# Mutating a minibinder against a GntR-type HTH protein

The target is an HTH gntR-type domain-containing protein from Chloroflexota.

Target sequence: MKKTDTKKLFVYGLLKRRIIAGELTAGTILNESDLAQELEVGKTPTREALIMLAHEGFVDALPRVGYAVTRLTLQDALEIFALRVIVEVEAIGIAAERITESDISRLIENNKKESALAQHPADASLREQGYQLNREFHLIIAQATGNNRLARLIQSMIDDLERALSFDPYIADPTQHDDIILYLKNRDKAKAQAAMRRHIEETRARIVNRF

Starting minibinder: SLLQLLPLIAGVLPFDDDDDDDDEDFERELMAFFDEFFAILDEFERDPREAMRKLKELFDKYMKKHPENKDFFAEIYDKVMEYMEEEMKRRKKR

Every structure and every change in binding described here comes from computation, not from experiment.

1. Problem: What does L13K do in the binder loop that follows the first helix? Solution: Predicted affinity is essentially unchanged. L13 rests against target T6, K7 and F10, whereas the charged lysine finds no lasting partner. The binder shifts, losing some contacts with target L14 and M1 while gaining others with L39, V41 and K7, which may offset the loss. The starting design remains the parent sequence.

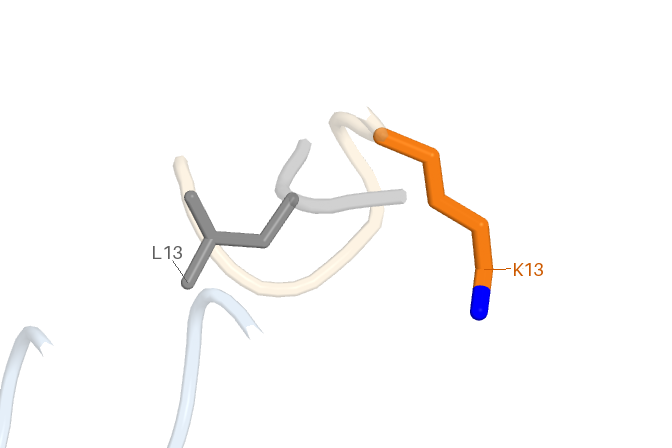
L13K, with the old binder laid onto the new pose and no target residue near enough to draw; close-ups show old side chains in gray, new ones in orange and target residues in blue. Here and below, any dashes link polar atoms that lie close in one sampled model; the text counts only contacts that most of the models share.

2. Problem: How does the binder respond to D22E/E27W, in its loop and second helix? Solution: Predicted affinity decreases. In the parent sequence, D22 has no regular partner and E27 only grazes target L9. The variant cannot be placed reliably on the target, so its contacts are unknown. Tryptophan may be too bulky here, but the two mutations cannot be judged separately, and neither is kept.

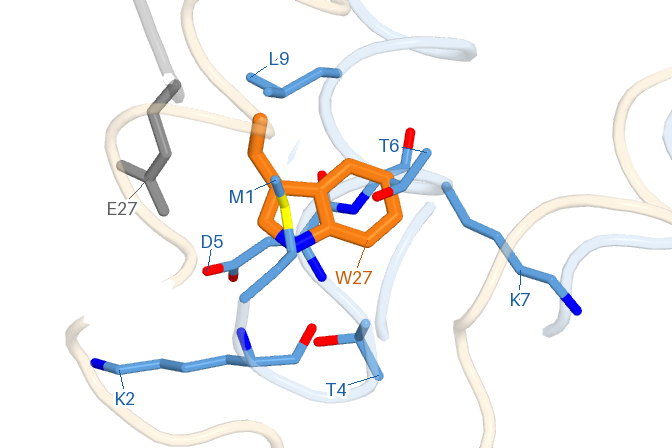
E27W, with the variant laid onto the earlier pose, beside target M1, K2, T4, D5, T6, K7 and L9.

3. Problem: What happens with the neighboring loop mutations L13W/P14S? Solution: The pair is predicted to weaken binding. Binder L13 lies against target T6, K7 and F10, and P14 brushes K3, T6 and K7. No dependable pose emerges for the variant. A larger side chain next to a more flexible backbone could unsettle the loop, though that is an inference. The parent sequence stays.

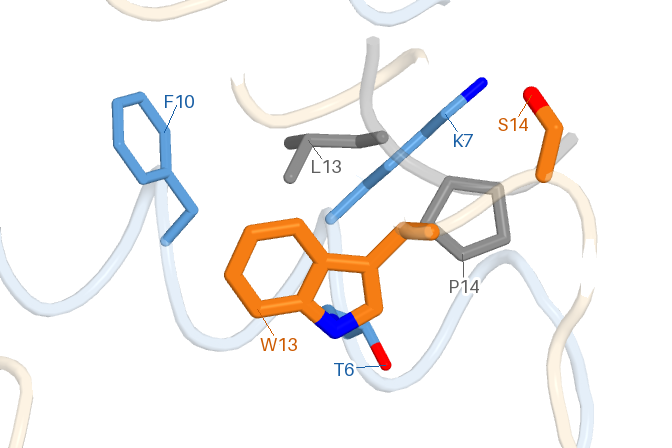
L13W/P14S with target T6, K7 and F10.

4. Problem: How does P14L/D17S/D21A/K54R compare with the parent sequence? Solution: It underperforms in silico. Beforehand, binder P14 lightly touches the target's N-terminal region, D17 meets target M1, D21 has no consistent contact, and K54 in the third helix forms a salt bridge with target E136. Arginine could in principle preserve that bridge, but the variant's placement is too uncertain to tell or to blame any one mutation. All are dropped.

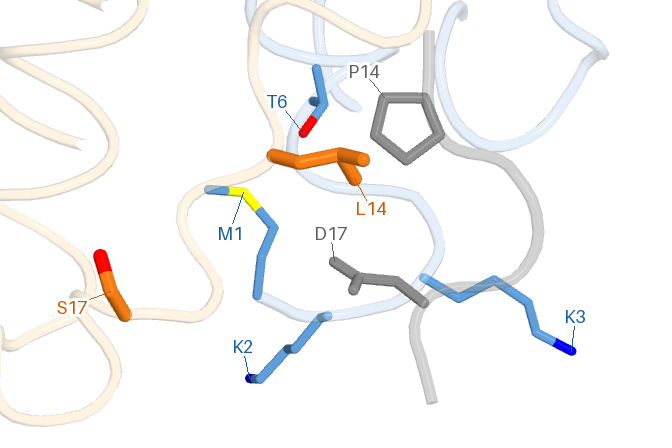
D17S and P14L, with the variant laid onto the earlier pose, near target M1, K2, K3 and T6.

5. Problem: What is the effect of E50Y in the binder's third helix? Solution: The predicted effect is neutral. E50 forms a salt bridge with target K113, while the uncharged tyrosine just skims K113 and Q132. The bridge therefore seems dispensable, as exposed ion pairs often are because water competes for both charges. The parent sequence is retained.

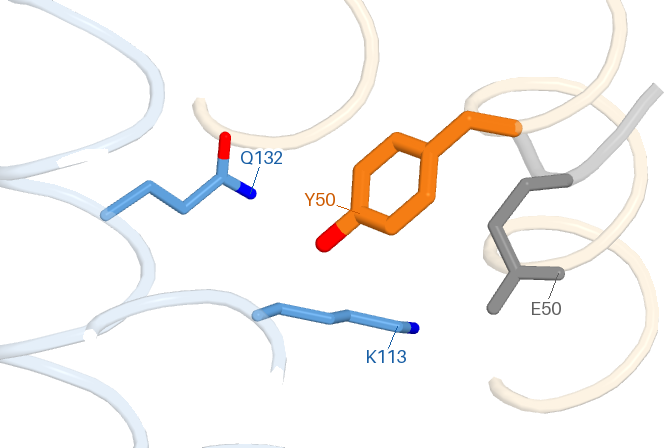
E50Y with target K113 and Q132.

6. Problem: What comes of D20E/A32F, in the loop and second helix? Solution: Predicted affinity increases sharply. Binder A32 has no stable partner, but F32 reaches target R152, and an aromatic ring suits arginine's flat charged group and aliphatic stem. At position 20, the contact with target K2 becomes fainter. Elsewhere, binder D35 gains a salt bridge with target K16, and L30 leaves target M1. The new ring is a plausible source of the gain, although no variant isolates it. Both mutations enter the parent sequence.

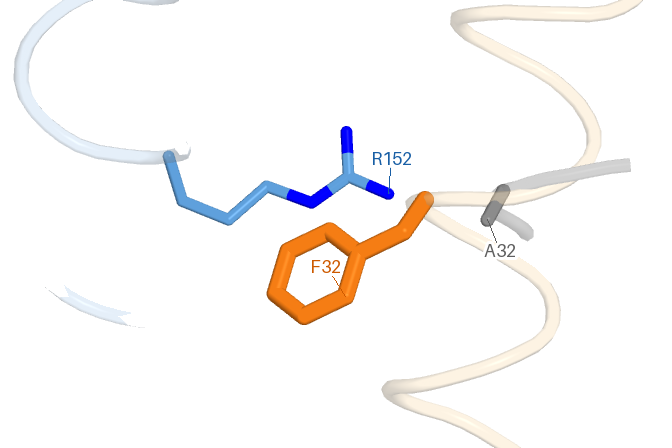
A32F with target R152.

7. Problem: What does D22P do in the binder's acidic loop? Solution: This variant outperforms the parent sequence in silico. Neither aspartate nor proline holds a contact with the target, so contacts do not explain the result. Proline might stiffen the loop just before the second helix, or relieve crowding among its negative charges. D22P is carried forward.

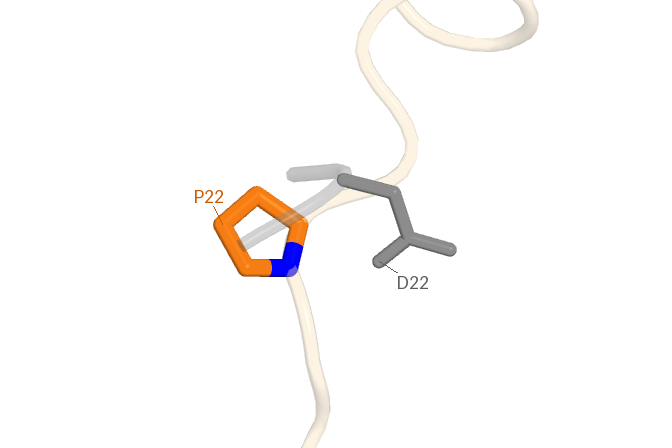
D22P, with no target residue close enough to draw.

8. Problem: How does the second helix take F34L/D35T? Solution: Predicted affinity decreases steeply. Binder F34 sits against target L9 and F10, while D35 forms a salt bridge with K16 and a hydrogen bond with Q155. The variant has no trustworthy pose. Leucine offers less hydrophobic surface and threonine has no charge to pair with lysine, so either mutation or both could be responsible. The parent sequence keeps F34 and D35.

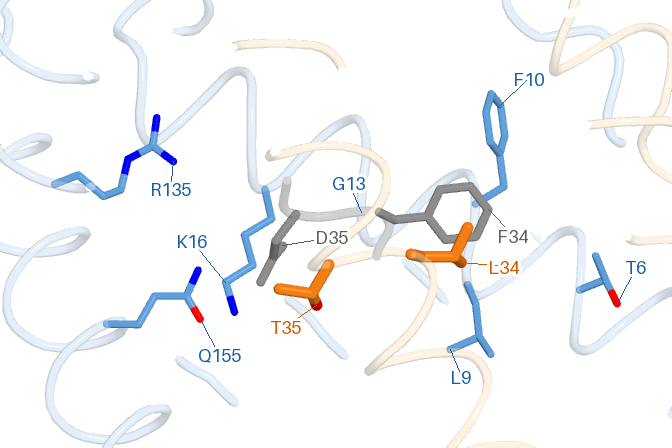
F34L/D35T with target T6, L9, F10, G13, K16, R135 and Q155.

9. Problem: What does P14S do on its own? Solution: The predicted effect is negative. In the current parent sequence, P14 lies against target M1 and T6. Serine trades that packing for a hydrogen bond with target K7. Binder L3 gains target E38, but P7 loses E40, L13 loses K7, and D35 loses its hydrogen bond with Q155. Proline's ring may both pack and hold the loop in shape, which fits the earlier variants that replace it. P14 stays.

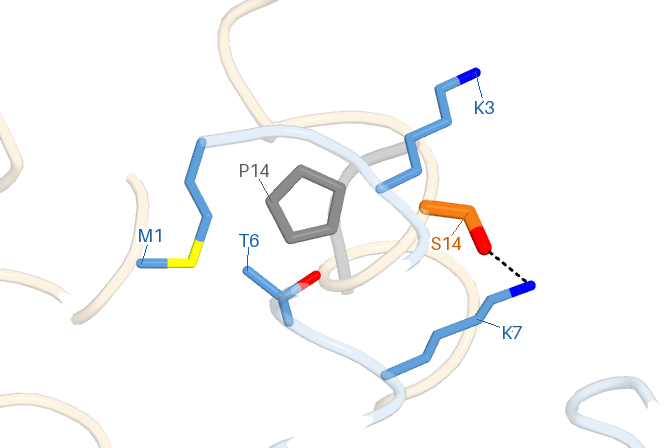
P14S with target M1, K3, T6 and K7.

10. Problem: What follows from A39Y in the binder's second helix? Solution: It is predicted to strengthen binding. A39 engages target Q132 only through a backbone hydrogen bond. Tyrosine lies against target R17, Q132 and R135 and hydrogen bonds to the Q132 backbone, while binder D35 adds a salt bridge with R152. A ring with a polar tip appears well matched to these long polar side chains. A39Y joins the parent sequence.

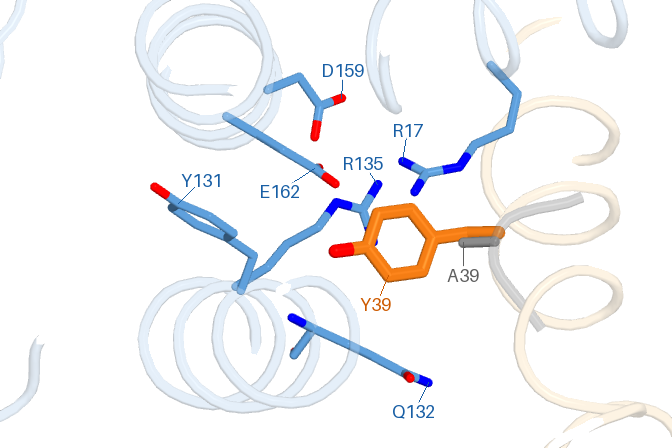
A39Y with target R17, Y131, Q132, R135, D159 and E162.

11. Problem: What is the result of K61R in the third helix? Solution: Predicted affinity holds level. The charge is conserved, and neither side chain engages the target consistently. Elsewhere, binder F26 moves from target M1 to T4, and E27 meets T4 and draws away from the like-charged D5, with no evident net benefit. The parent sequence is unchanged.

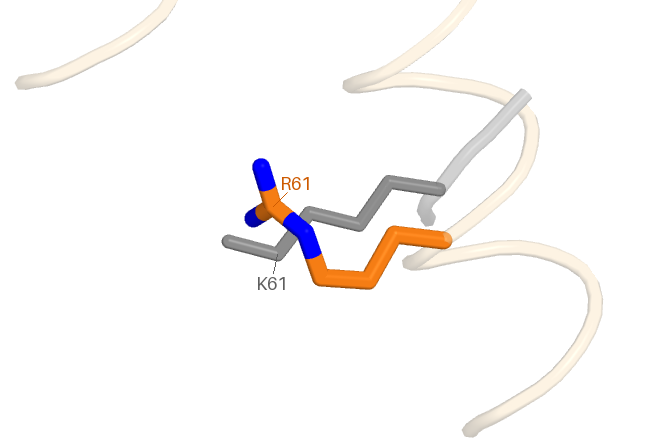
K61R, with no target residue within drawing range.

12. Problem: How does I9N/D19E/L30F/R46E fare? Solution: The combination is predicted to weaken binding greatly. Binder I9 contacts target F10, L30 contacts T6 and L9, and D19 has no fixed partner. R46 lies against target E128 and Q129, with a salt bridge to E128 and a hydrogen bond to Q132. The variant's position is unresolved, leaving several suspects: a polar asparagine by F10, a bulkier residue by L9, and a reversed charge facing E128. None of the mutations is kept.

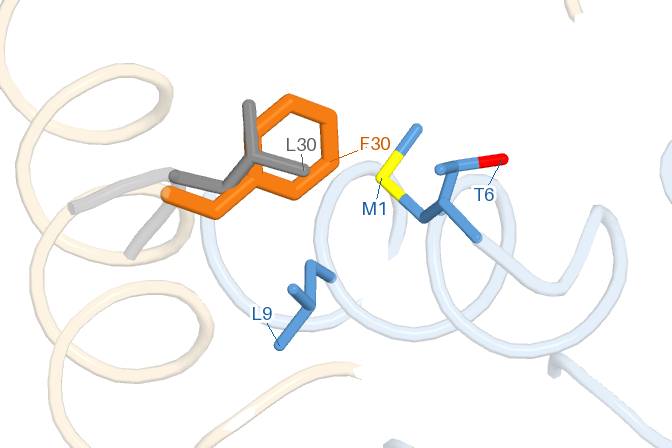
L30F, with the variant laid onto the earlier pose, near target M1, T6 and L9.

13. Problem: What about D17R/F32Y/E36G/F72L, spread across the binder? Solution: Predicted affinity decreases. Y32 preserves the contact with target R152, but R17 gives up the aspartate's faint contacts with target M1, K2 and K3. G36 loses the salt bridge with target R135, and L72 in the fourth helix no longer reaches M1 or T6. Binder D35 picks up R135 but also approaches the like-charged D159. Lost contacts and a helix-loosening glycine could each contribute. The parent sequence stands.

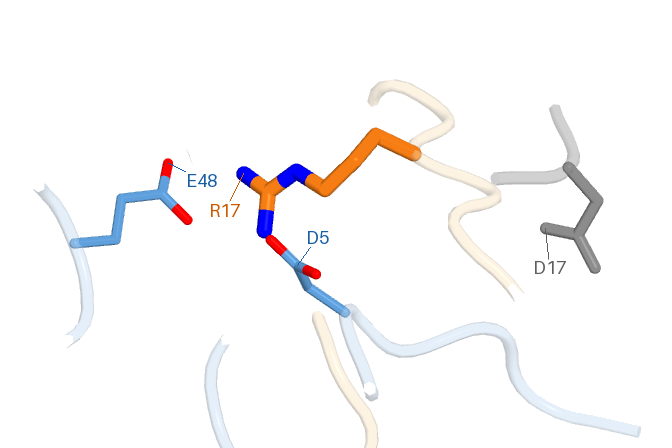
D17R, with the old binder laid onto the new pose, near target D5 and E48.

14. Problem: What does F15L do in the binder's loop? Solution: There is no clear change in silico. F15 only brushes target K3 and K7, and leucine still brushes K7, so the ring probably contributes little. Small changes elsewhere run both ways: binder L13 gains target T6, for example, while D35 loses its bridge with R152. The mutation is not adopted.

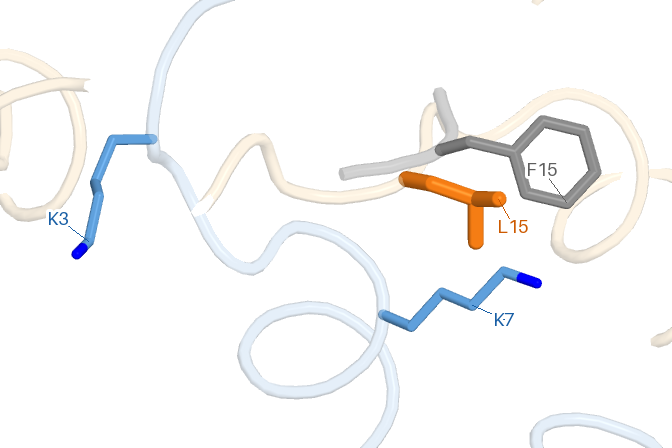
F15L with target K3 and K7.

15. Problem: And the same substitution in the second helix, F38L? Solution: The predicted effect is strongly negative. F38 spans target F10, G13, L14 and R17. Leucine keeps F10, G13 and L14 but falls short of R17, and binder P7 also loses target E40. Because glycine has no side chain, G13 likely leaves a hollow on the target helix that a broad ring fills better than leucine does. F38 stays in the parent sequence.

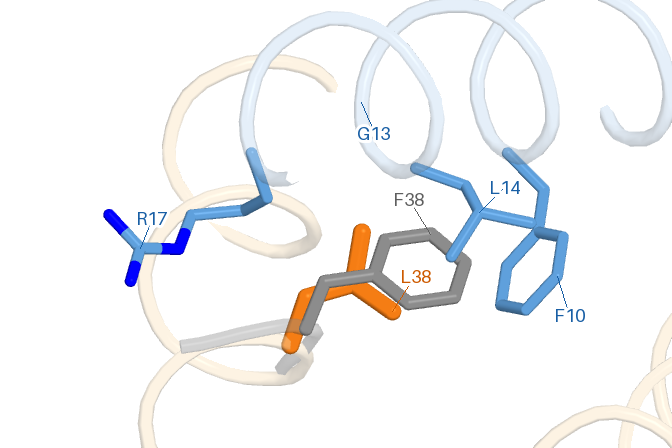
F38L with target F10, G13, L14 and R17.

16. Problem: What is the outcome of P7R/E27D/R28F/K61R? Solution: Predicted affinity increases. In the first helix, R7 keeps the proline's contact with target E40 and adds a salt bridge to it, plus a hydrogen bond to the E38 backbone. D27 still touches target L9, hydrogen bonds to T4 and avoids the glutamate's closeness to D5. Binder R28 sits near the like-charged target R149, whereas F28 nestles against N148, R149 and R152. R61 touches target R106 despite their shared charge. Since K61R alone is neutral, better chemical matching at the other positions probably explains the gain, though their shares are unknown. All four mutations are kept.

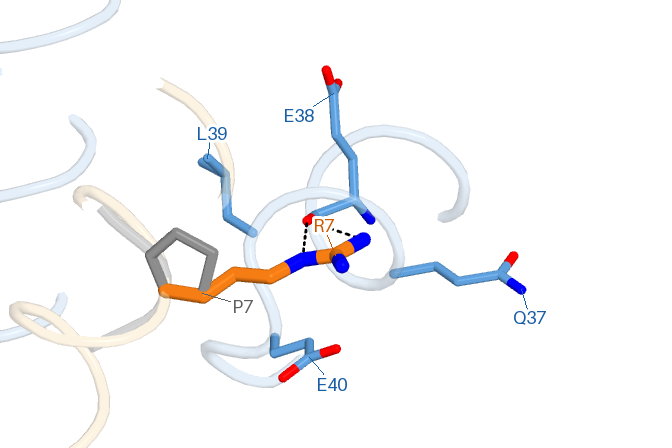
P7R with target Q37, E38, L39 and E40.

The best design overall carries P7R/D20E/D22P/E27D/R28F/A32F/A39Y/K61R. It has a confidently modelled interface and far outperforms the starting design in silico.

Final sequence: SLLQLLRLIAGVLPFDDDDEDPDEDFDFELMFFFDEFFYILDEFERDPREAMRKLKELFDRYMKKHPENKDFFAEIYDKVMEYMEEEMKRRKKR

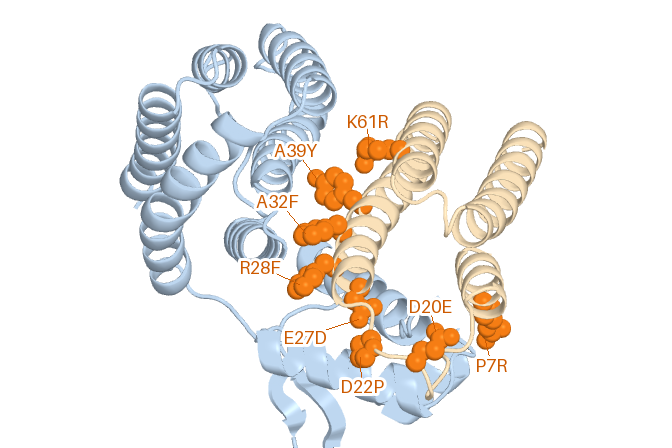
The final complex, with the target pale blue, the binder pale orange and side chains that differ from the start as orange spheres.

So what does this target want? The predictions favor hydrophobic coverage of the target helix bearing L9, F10, G13 and L14, supplied by binder L6, I9, L30, M31, F34 and F38. The clearest case is position 38, where phenylalanine is strongly preferred to leucine. They also favor aromatic rings against the target's arginines: Y39 by R17 and Q132, and F28 and F32 around R152. The support for those two phenylalanines comes only from combined mutations.

Around this core, the favored design matches charges, with binder R7 facing target E40, D35 facing K16 and R135, and D42 facing R17. Prolines are preferred at loop positions 14 and 22, while the mutations tried singly at 13, 15, 50 and 61 make little predicted difference.

The predictions argue against shrinking F38, swapping P14 for serine, or replacing F34 and D35 together. With less certainty, they also discourage a polar residue at 9, extra bulk at 27 or 30, glycine at 36 and a negative charge at 46, each seen only alongside other mutations.